The binder covered a mostly helical surface of bacterial ribosomal protein S23. The target's C-terminal helix formed much of this surface, presenting nonpolar side chains among basic and polar ones, while a stretch near the N-terminus and a loop between helices in the middle of the chain completed it. All structures and outcomes described here were computed, so statements about binding express the predicted quality of an interface and rest on no experiment.

The target had the sequence: MVRKKIKTFEDLEIWQLGHKLSLIIYKITGKYPRNELFGLISQLRRAAISIPANIVEGYYRNTTKELIQFLYHARGSCGEVIYFLILSRDLNYISEKDYGELRNEYNILIRKITAMINSLKNK

The starting design, a minibinder of 72 residues, had the sequence: DKERFNRLYEESLKELKENSGIENDDDIEFEGSEENEDGSVAFAFYGKKEKRVAVWFYTNGEVSFDDFPMER

Modelled complex:
Amino acid sequence: MVRKKIKTFEDLEIWQLGHKLSLIIYKITGKYPRNELFGLISQLRRAAISIPANIVEGYYRNTTKELIQFLYHARGSCGEVIYFLILSRDLNYISEKDYGELRNEYNILIRKITAMINSLKNK
Amino acid sequence: DKERFNRLYEESLKELKENSGIENDDDIEFEGSEENEDGSVAFAFYGKKEKRVAVWFYTNGEVSFDDFPMER
């Protein structure tokens, strides 16, 4: 008997990476100064979770135009995260090593999302 | 470069057919491609029977694949 696996947004590699990175952001920002709770902590966490959230939104829209729209939003949120990571490093909230590793991962997301958008537009 | 681009296109099409079980090229529609300045390459294909679009993404030393429901 052959069983078909039902595909969900959880099978998307870009969602898996975005979700994994969101968990890392929550863990790292848990060590930030508490006076940042409503400042940098809140803003960085919001930007990070927006990435997989927008990927899920695009997954459920079912048109190329709508998928691209939500991929643009996800990429924009990657850029926000990178800025907040730069700021976090320069305020000495994260190490140079943690900054470099996280920035590299978000750059990978940006490259893949950009290539997806452009391949879907270029026929 | 052009030779690498063509090789990766053929690899992505082959992988799509193997992973989906599609044997008839008429059941696949090419959606588009992109080559970025950093050398990354993407190819998008639509599976007519599956009603899904698949995007293959190649970087230096890595390949990934994501597919989305797509009503036509």
């Amino acid at each position: 008997m052959v069983r078909k696996k039902i595909k969900t947004f959880e099978d998307l590699e870009i969602w898996q990476l975005g979700h994994k990175l969101s968990l890392i952001i929550y863990k790292i920002t848990g060590k930030y100064p508490r006076n940042e709770l409503f400042g940098l902590i809140s803003q960085l966490r919001r930007a990070a979770i927006s990435i997989p959230a927008n990927i899920v939104e695009g997954y459920y829209r079912n048109t190329t135009k709508e998928l691209i729209q939500f991929l643009y939003h996800a990429r924009g949120s990657c850029g926000e995260v990178i800025y907040f990571l730069i700021l976090s490093r320069d305020l000495n909230y994260i190490s140079e090593k943690d900054y470099g590793e996280l920035r590299n991962e978000y750059n990978i997301l940006i490259r893949k999302i950009t290539a997806m958008i452009n391949s879907l537009k270029n026929k | 470069d052009k030779e690498r681009f063509n090789r990766l296109y053929e690899e992505s099409l082959k992988e799509l057919k193997e992973n989906s079980g599609i044997e008839n090229d008429d059941d696949i529609e090419f959606e588009g491609s992109e080559e970025n300045e950093d050398g990354s390459v993407a190819f998008a294909f639509y599976g007519k029977k599956e009603k899904r679009v698949a995007v293959w993404f190649y970087t230096n030393g890595e390949v990934s694949f994501d597919d989305f429901p797509m009503e036509r």

In the starting model, the binder met the target with its β-sheet. Binder residues A42, A44, V53, V55 and F57 lay along the C-terminal helix, between target R111 and L120. On the fourth strand, binder D66 hydrogen-bonded to the backbone of target E13 and I14, and binder F68 rested against target L12, Y59 and L67. Each variant was made from the running best, initially this design, and compared with it. Mutations always refer to the binder.

The first variant carried D66W + D67M + P69K and was predicted to be a looser binder than the running best. On the fourth strand, these mutations removed the carboxylate of D66, the salt bridge from D67 to target K7 and the proline that lay against target Y59. The variant could not be placed reliably on the target, and the separate effects remained unknown. The starting design was retained.

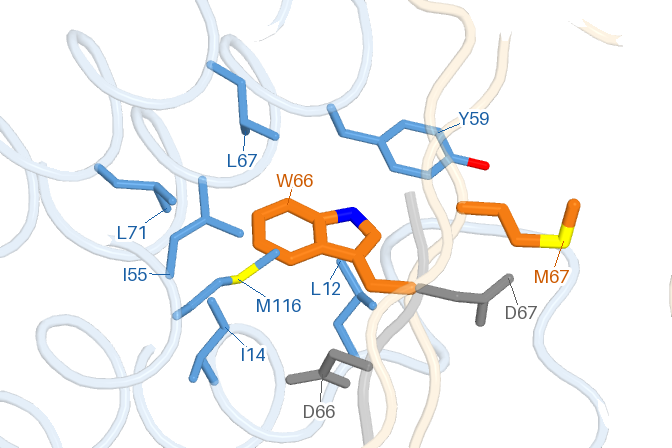
D66W + D67M near target L12, I14, Y59 and M116, with old side chains in gray, new ones in orange and target residues in blue. Throughout, dashed lines are the polar contacts of just the one model drawn; the description keeps to bonds found in a majority of the models.

Under E34Y, the modelled interface became far stronger, and the variant became the running best. On the first strand, the glutamate had touched target N118 and S119 and hydrogen-bonded to N122. The tyrosine instead lay against target T114, A115 and N118, where its broad ring probably covered the helix better than a flexible, charged side chain could. Binder N36 also gained a hydrogen bond to the backbone of target R111, and binder D66 came into closer contact with target I14.

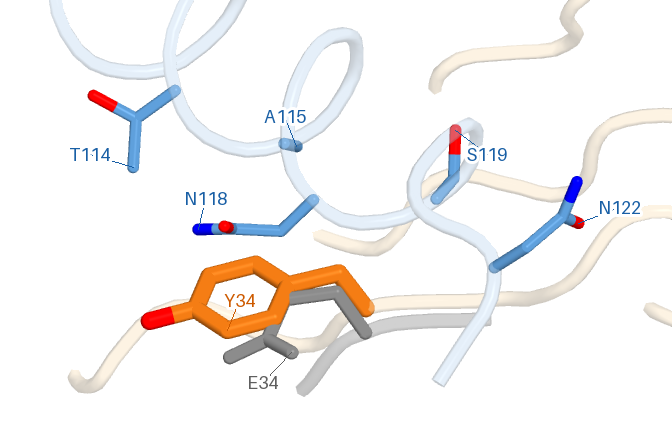
E34Y beside target T114, A115, N118, S119 and N122.

Following A42N, the binder was expected to bind less tightly, and the mutation was dropped. This second-strand position touched target A115 with either residue, but binder N36 and F57 lost contacts with target R111, and binder A44 lost its contact with target S119. A larger, polar side chain may have held the sheet away from the helix.

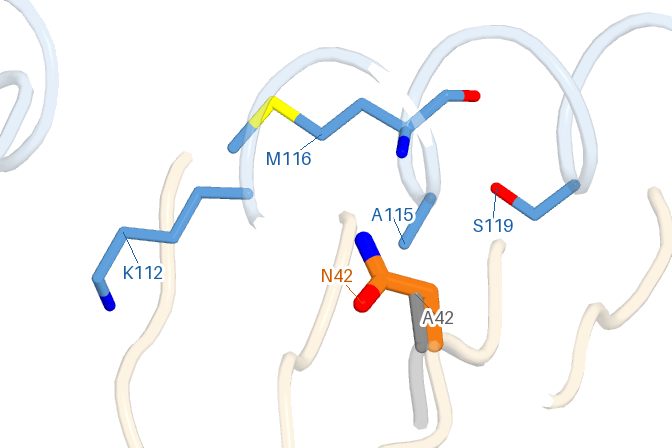
A42N with target K112, A115, M116 and S119.

The combination evaluated next was E11K + D67I + M70L, which gave a far looser predicted binder and was discarded. Position 11, in the binder's helix, had no lasting contact with the target in either form. D67 had only grazed the target, whereas the isoleucine met target I6, and loop position 70 shifted from target T63 and T64 to T64 and L67. Binder S64 gained a hydrogen bond to target E13, while binder D66 lost its packing against target I14. These modest changes did not explain so large a decline.

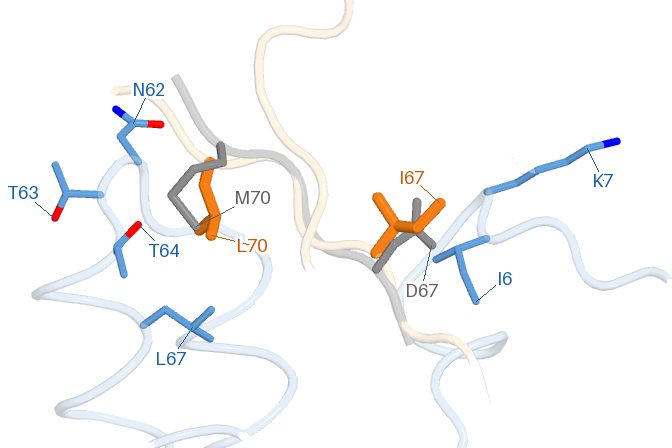
D67I + M70L with target I6, K7, T63, T64 and L67.

Under V53I + D66Y, the computed interface became far weaker, and the running best stood. On the third strand, V53 had rested against target L120, while D66 had bonded to the backbone of target E13 and I14. No dependable model of the new complex emerged. The loss of the aspartate was a plausible cause, although crowding by the larger isoleucine could not be excluded.

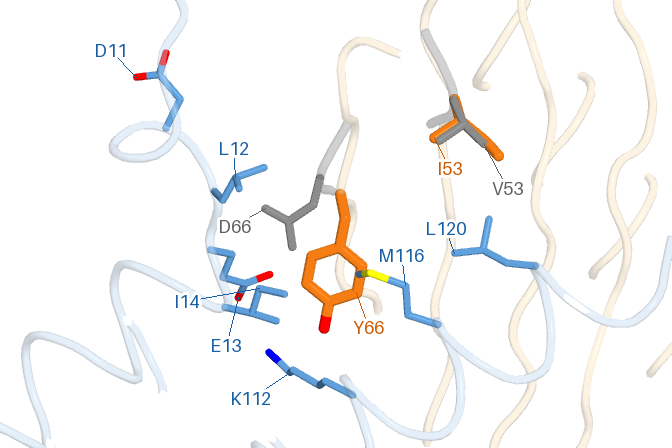
V53I + D66Y among target L12, E13, I14, M116 and L120.

Following A44Q, the binder was predicted to bind far less tightly, so alanine was kept. Its methyl group had projected from the second strand against target S119, and with glutamine in its place the binder's position became uncertain. The sheet probably approached the helix too closely here to admit a long polar side chain.

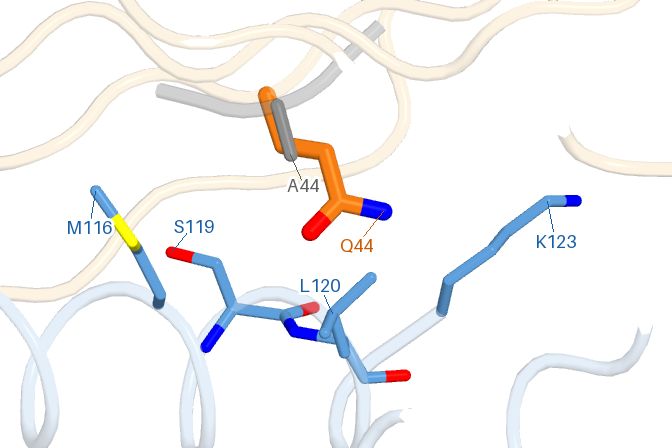
A44Q facing target M116, S119, L120 and K123.

When D66Q was evaluated alone, the result was a far looser predicted binder, which was also rejected. The model offered no trustworthy arrangement to replace the aspartate's contacts with target L12, E13 and I14. This variant isolated position 66 and showed that even a polar replacement fared poorly. A short, negatively charged side chain is well suited to accepting hydrogen bonds from backbone NH groups near the start of a helix, and the longer, neutral glutamine presumably could not do the same job.

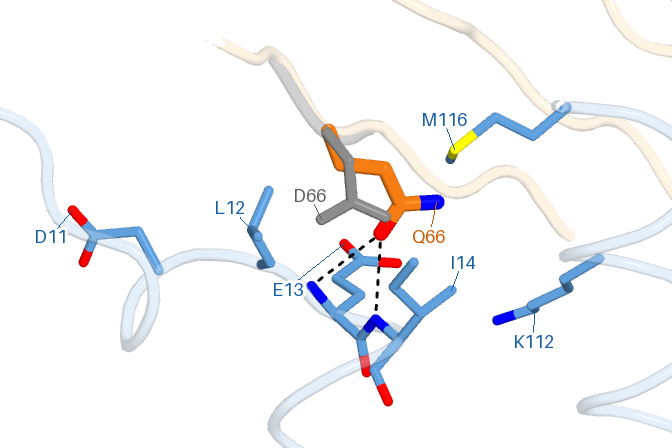
D66Q beside target D11, L12, E13 and I14.

Under N19F + G32Q, the predicted interface became far weaker, and neither mutation was carried forward. N19 in the binder's helix had only brushed target M1, and G32 on the first strand had been in similarly faint contact with target S119. The variant had no well-defined bound position. Introducing a side chain at the glycine might have crowded the target helix, but the two mutations were not separated.

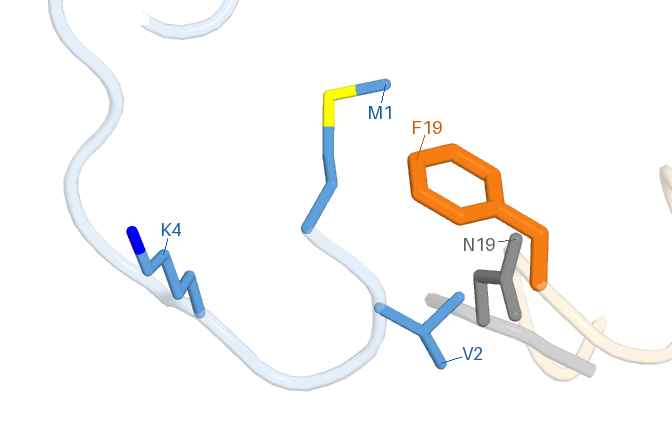
N19F near target M1, V2 and K4.

Following N36D, the binder was expected to hold the target far less tightly, and the running best was unchanged. The asparagine, on the first strand, had lain against target R111 and hydrogen-bonded to its backbone, whereas the aspartate variant could not be positioned with confidence. The two residues are alike in size, but aspartate lacks the amide's hydrogen-bond donor. A negative charge facing a backbone carbonyl could have turned an attraction into a repulsion.

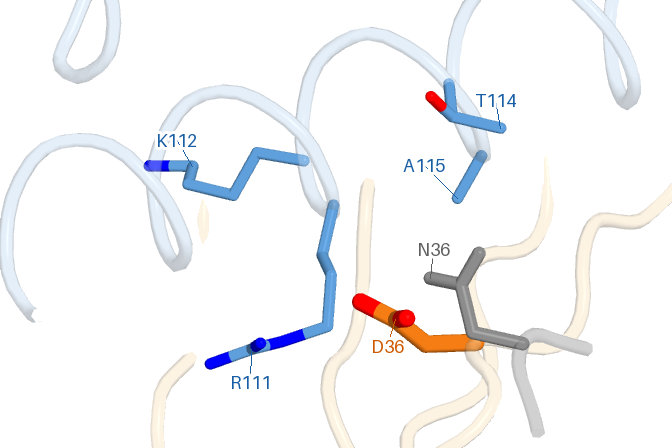
N36D laid onto the earlier design's pose, with target R111, K112, T114 and A115.

The pair evaluated next, S40D + F57V, gave a far tighter predicted binder and became the running best. On the second strand, S40 had scarcely reached target R111, but the aspartate formed a salt bridge with it. On the third strand, F57 had contacted target R111, K112 and A115, while the smaller valine met K112 and M116. Binder V55 gained contact with target L120, and target R111 lost its salt bridge to binder D38 and its hydrogen bond to binder N36. Removing the ring may have let the sheet settle as D40 took over the arginine, though neither mutation could be credited alone.

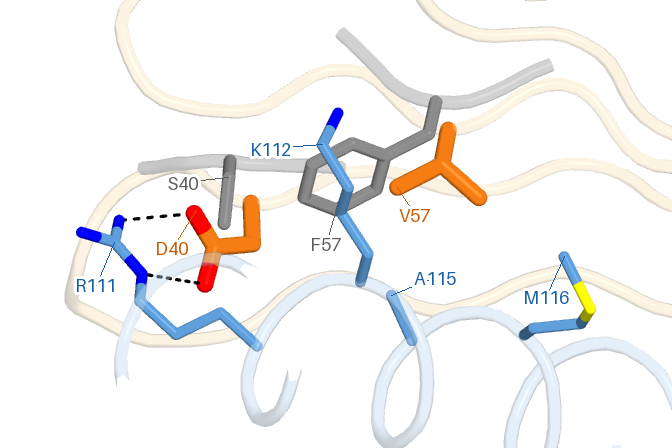
S40D + F57V against target R111, K112, A115 and M116.

Under S33A + D67L + P69S, the modelled interface became weaker, and the variant was set aside. Position 33 on the first strand lost its main-chain hydrogen bond with target N122, and serine at 69 gave up the proline's contact with target Y59. Binder position 67 touched target I6 both before and after. Either loss could have contributed, and a new contact between binder N60 and target I108 evidently did not compensate.

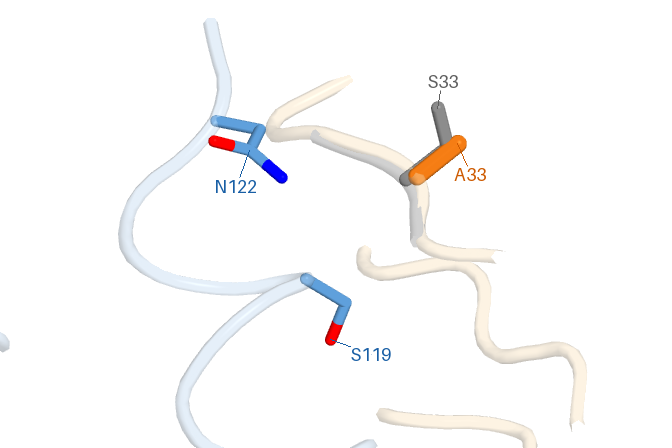
S33A with target S119 and N122.

Following T59V, the binder was predicted to bind more tightly, and the mutation joined the running best. The third-strand threonine had only skimmed target K112, whereas valine lay against both R111 and K112. Exchanging a hydroxyl for a methyl preserved the branched shape and probably suited the aliphatic stems of these basic residues. Binder E62 also gained a salt bridge with target K112, and binder A44 and N60 reached target L120 and I108, respectively, although binder D66 lost contact with target M116.

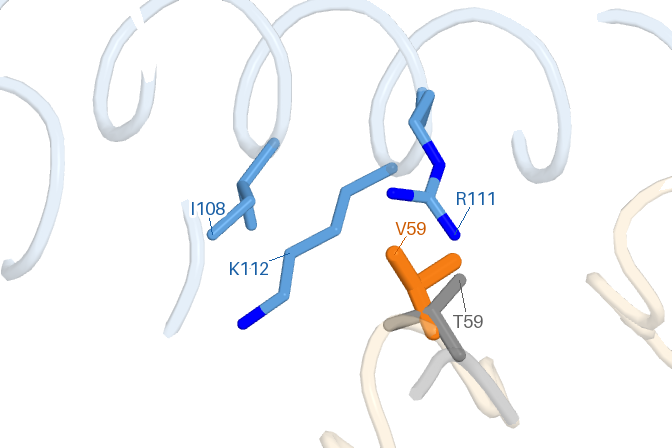
T59V beside target I108, R111 and K112.

S20F was then evaluated, and the resulting binder was predicted to be about as tight as the running best, which stayed in place. Neither residue at this helical position made a persistent contact with the target, consistent with the neutral result. Elsewhere, binder D66 regained contact with target M116, and binder M70 lost contact with target Y59.

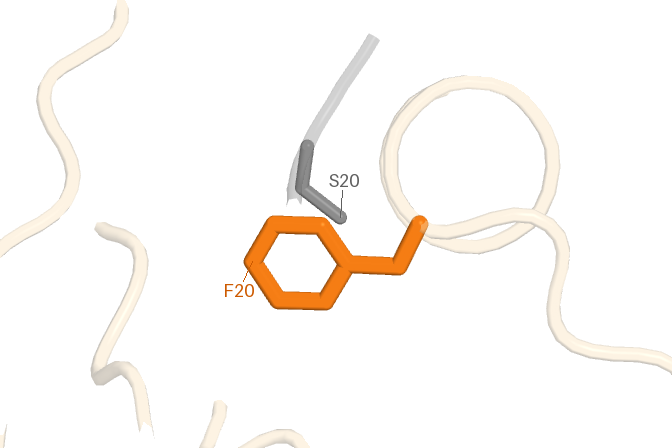
S20F with the old binder laid onto the new pose and no target residue near enough to be drawn.

Under N19Y + S20F + W56F, the computed interface became stronger, making this variant the running best. Where N19 had made only glancing contact, the tyrosine lay against target R3 and K5, hydrogen-bonded through its own backbone to K5 and formed a hydrogen bond to the backbone of I6. Binder F20 and the third-strand F56 merely grazed target K5 and R3, respectively. Binder F65 gained contacts with target R3 and I6, while binder N60, E62 and M70 lost their respective interactions with target I108, K112 and Y59. Closer engagement of the target's N-terminal segment was the likely benefit, but Y19 was never tested alone.

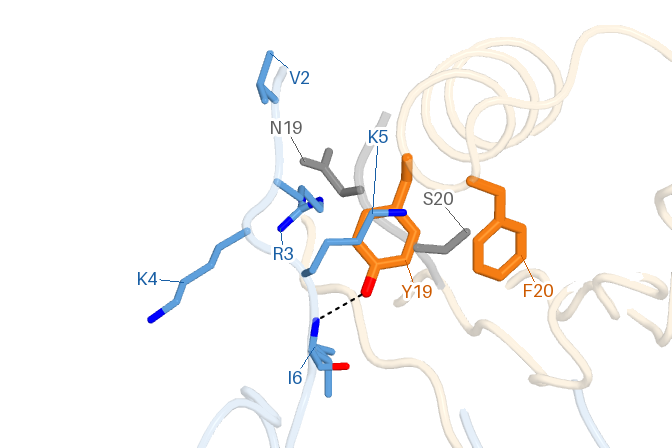
N19Y + S20F alongside target V2, R3, K4, K5 and I6.

Following A42M, the binder was expected to bind far less tightly, and alanine was retained. Methionine extended beyond target A115 to M116 and S119, but binder A44 and V55 lost contact with target L120, as did binder F68 with target M116. Because both a polar and a nonpolar replacement had disturbed the surrounding contacts, size appeared to be the constraint at position 42.

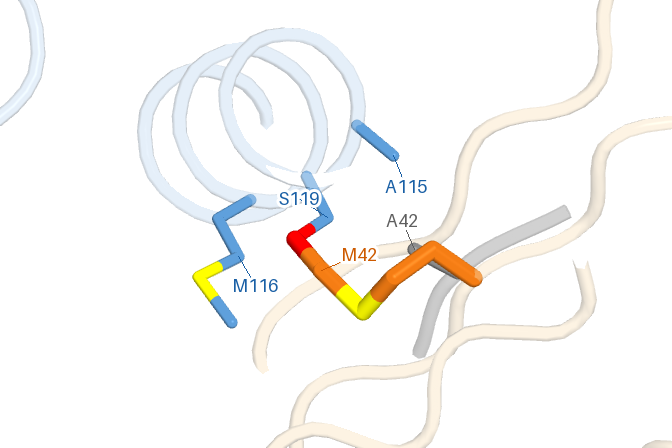
A42M facing target A115, M116 and S119.

Evaluation of Y34E + D40G gave a looser predicted binder than the running best, and the pair was not kept. The glutamate hydrogen-bonded to target N118 but lacked the tyrosine's contact with target A115, and glycine could not maintain the salt bridge to target R111. Binder D38 paired with that arginine again, and binder N60 touched target I108, apparently without making up the difference. The result agreed with the earlier advantage of tyrosine at 34, though it did not isolate the contribution of D40.

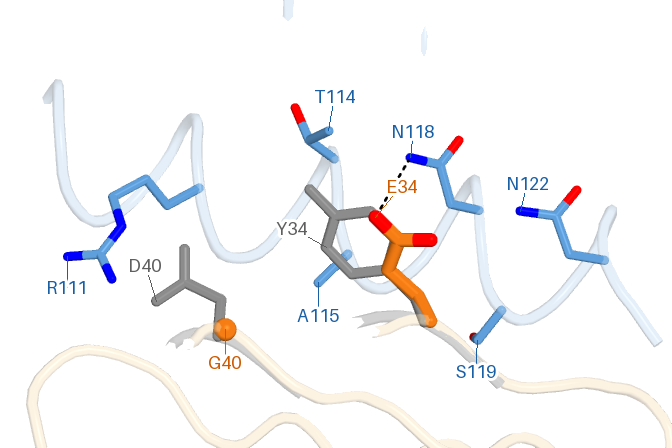
Y34E + D40G with target R111, A115, N118 and S119.

The best design overall carried N19Y + S20F + E34Y + S40D + W56F + F57V + T59V. Its interface was modelled with confidence, and it was predicted to bind far more tightly than the starting design.

Its sequence was: DKERFNRLYEESLKELKEYFGIENDDDIEFEGSYENEDGDVAFAFYGKKEKRVAVFVYVNGEVSFDDFPMER

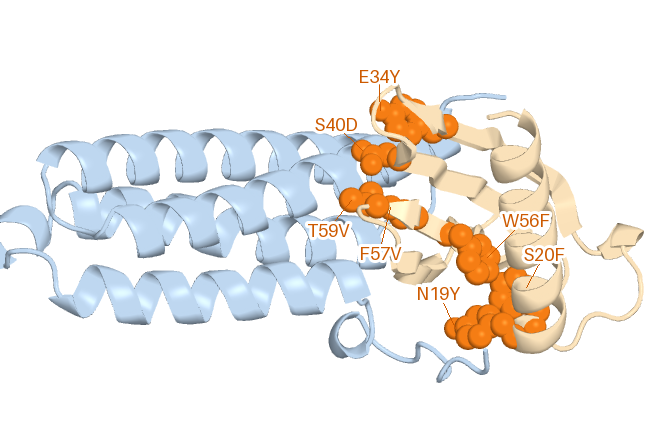
The whole final complex, with the target in pale blue, the binder in pale orange and the side chains that differ from the start as orange spheres.

Taken together, the predictions favored a sheet that lay close against the target's C-terminal helix through compact nonpolar side chains. Binder alanines at 42 and 44 faced target A115, S119 and L120, and valines at 53, 55, 57 and 59 ran from target L120 and M116 to K112 and R111. Beside this patch, the preferred designs had a tyrosine at binder position 34 and an aspartate at 40, the latter paired with target R111. Binder D66 supplied a short carboxylate for the backbone of target E13 and I14, while binder F68, P69 and M70 offered nonpolar surface around target Y59 and L67. Binder Y19, introduced with its companion mutations, extended the interface along the target's N-terminal segment. The clearest changes to avoid were larger side chains at binder positions 42 and 44, an aspartate at 36 and replacement of D66, which lowered predicted binding in every variant that included it.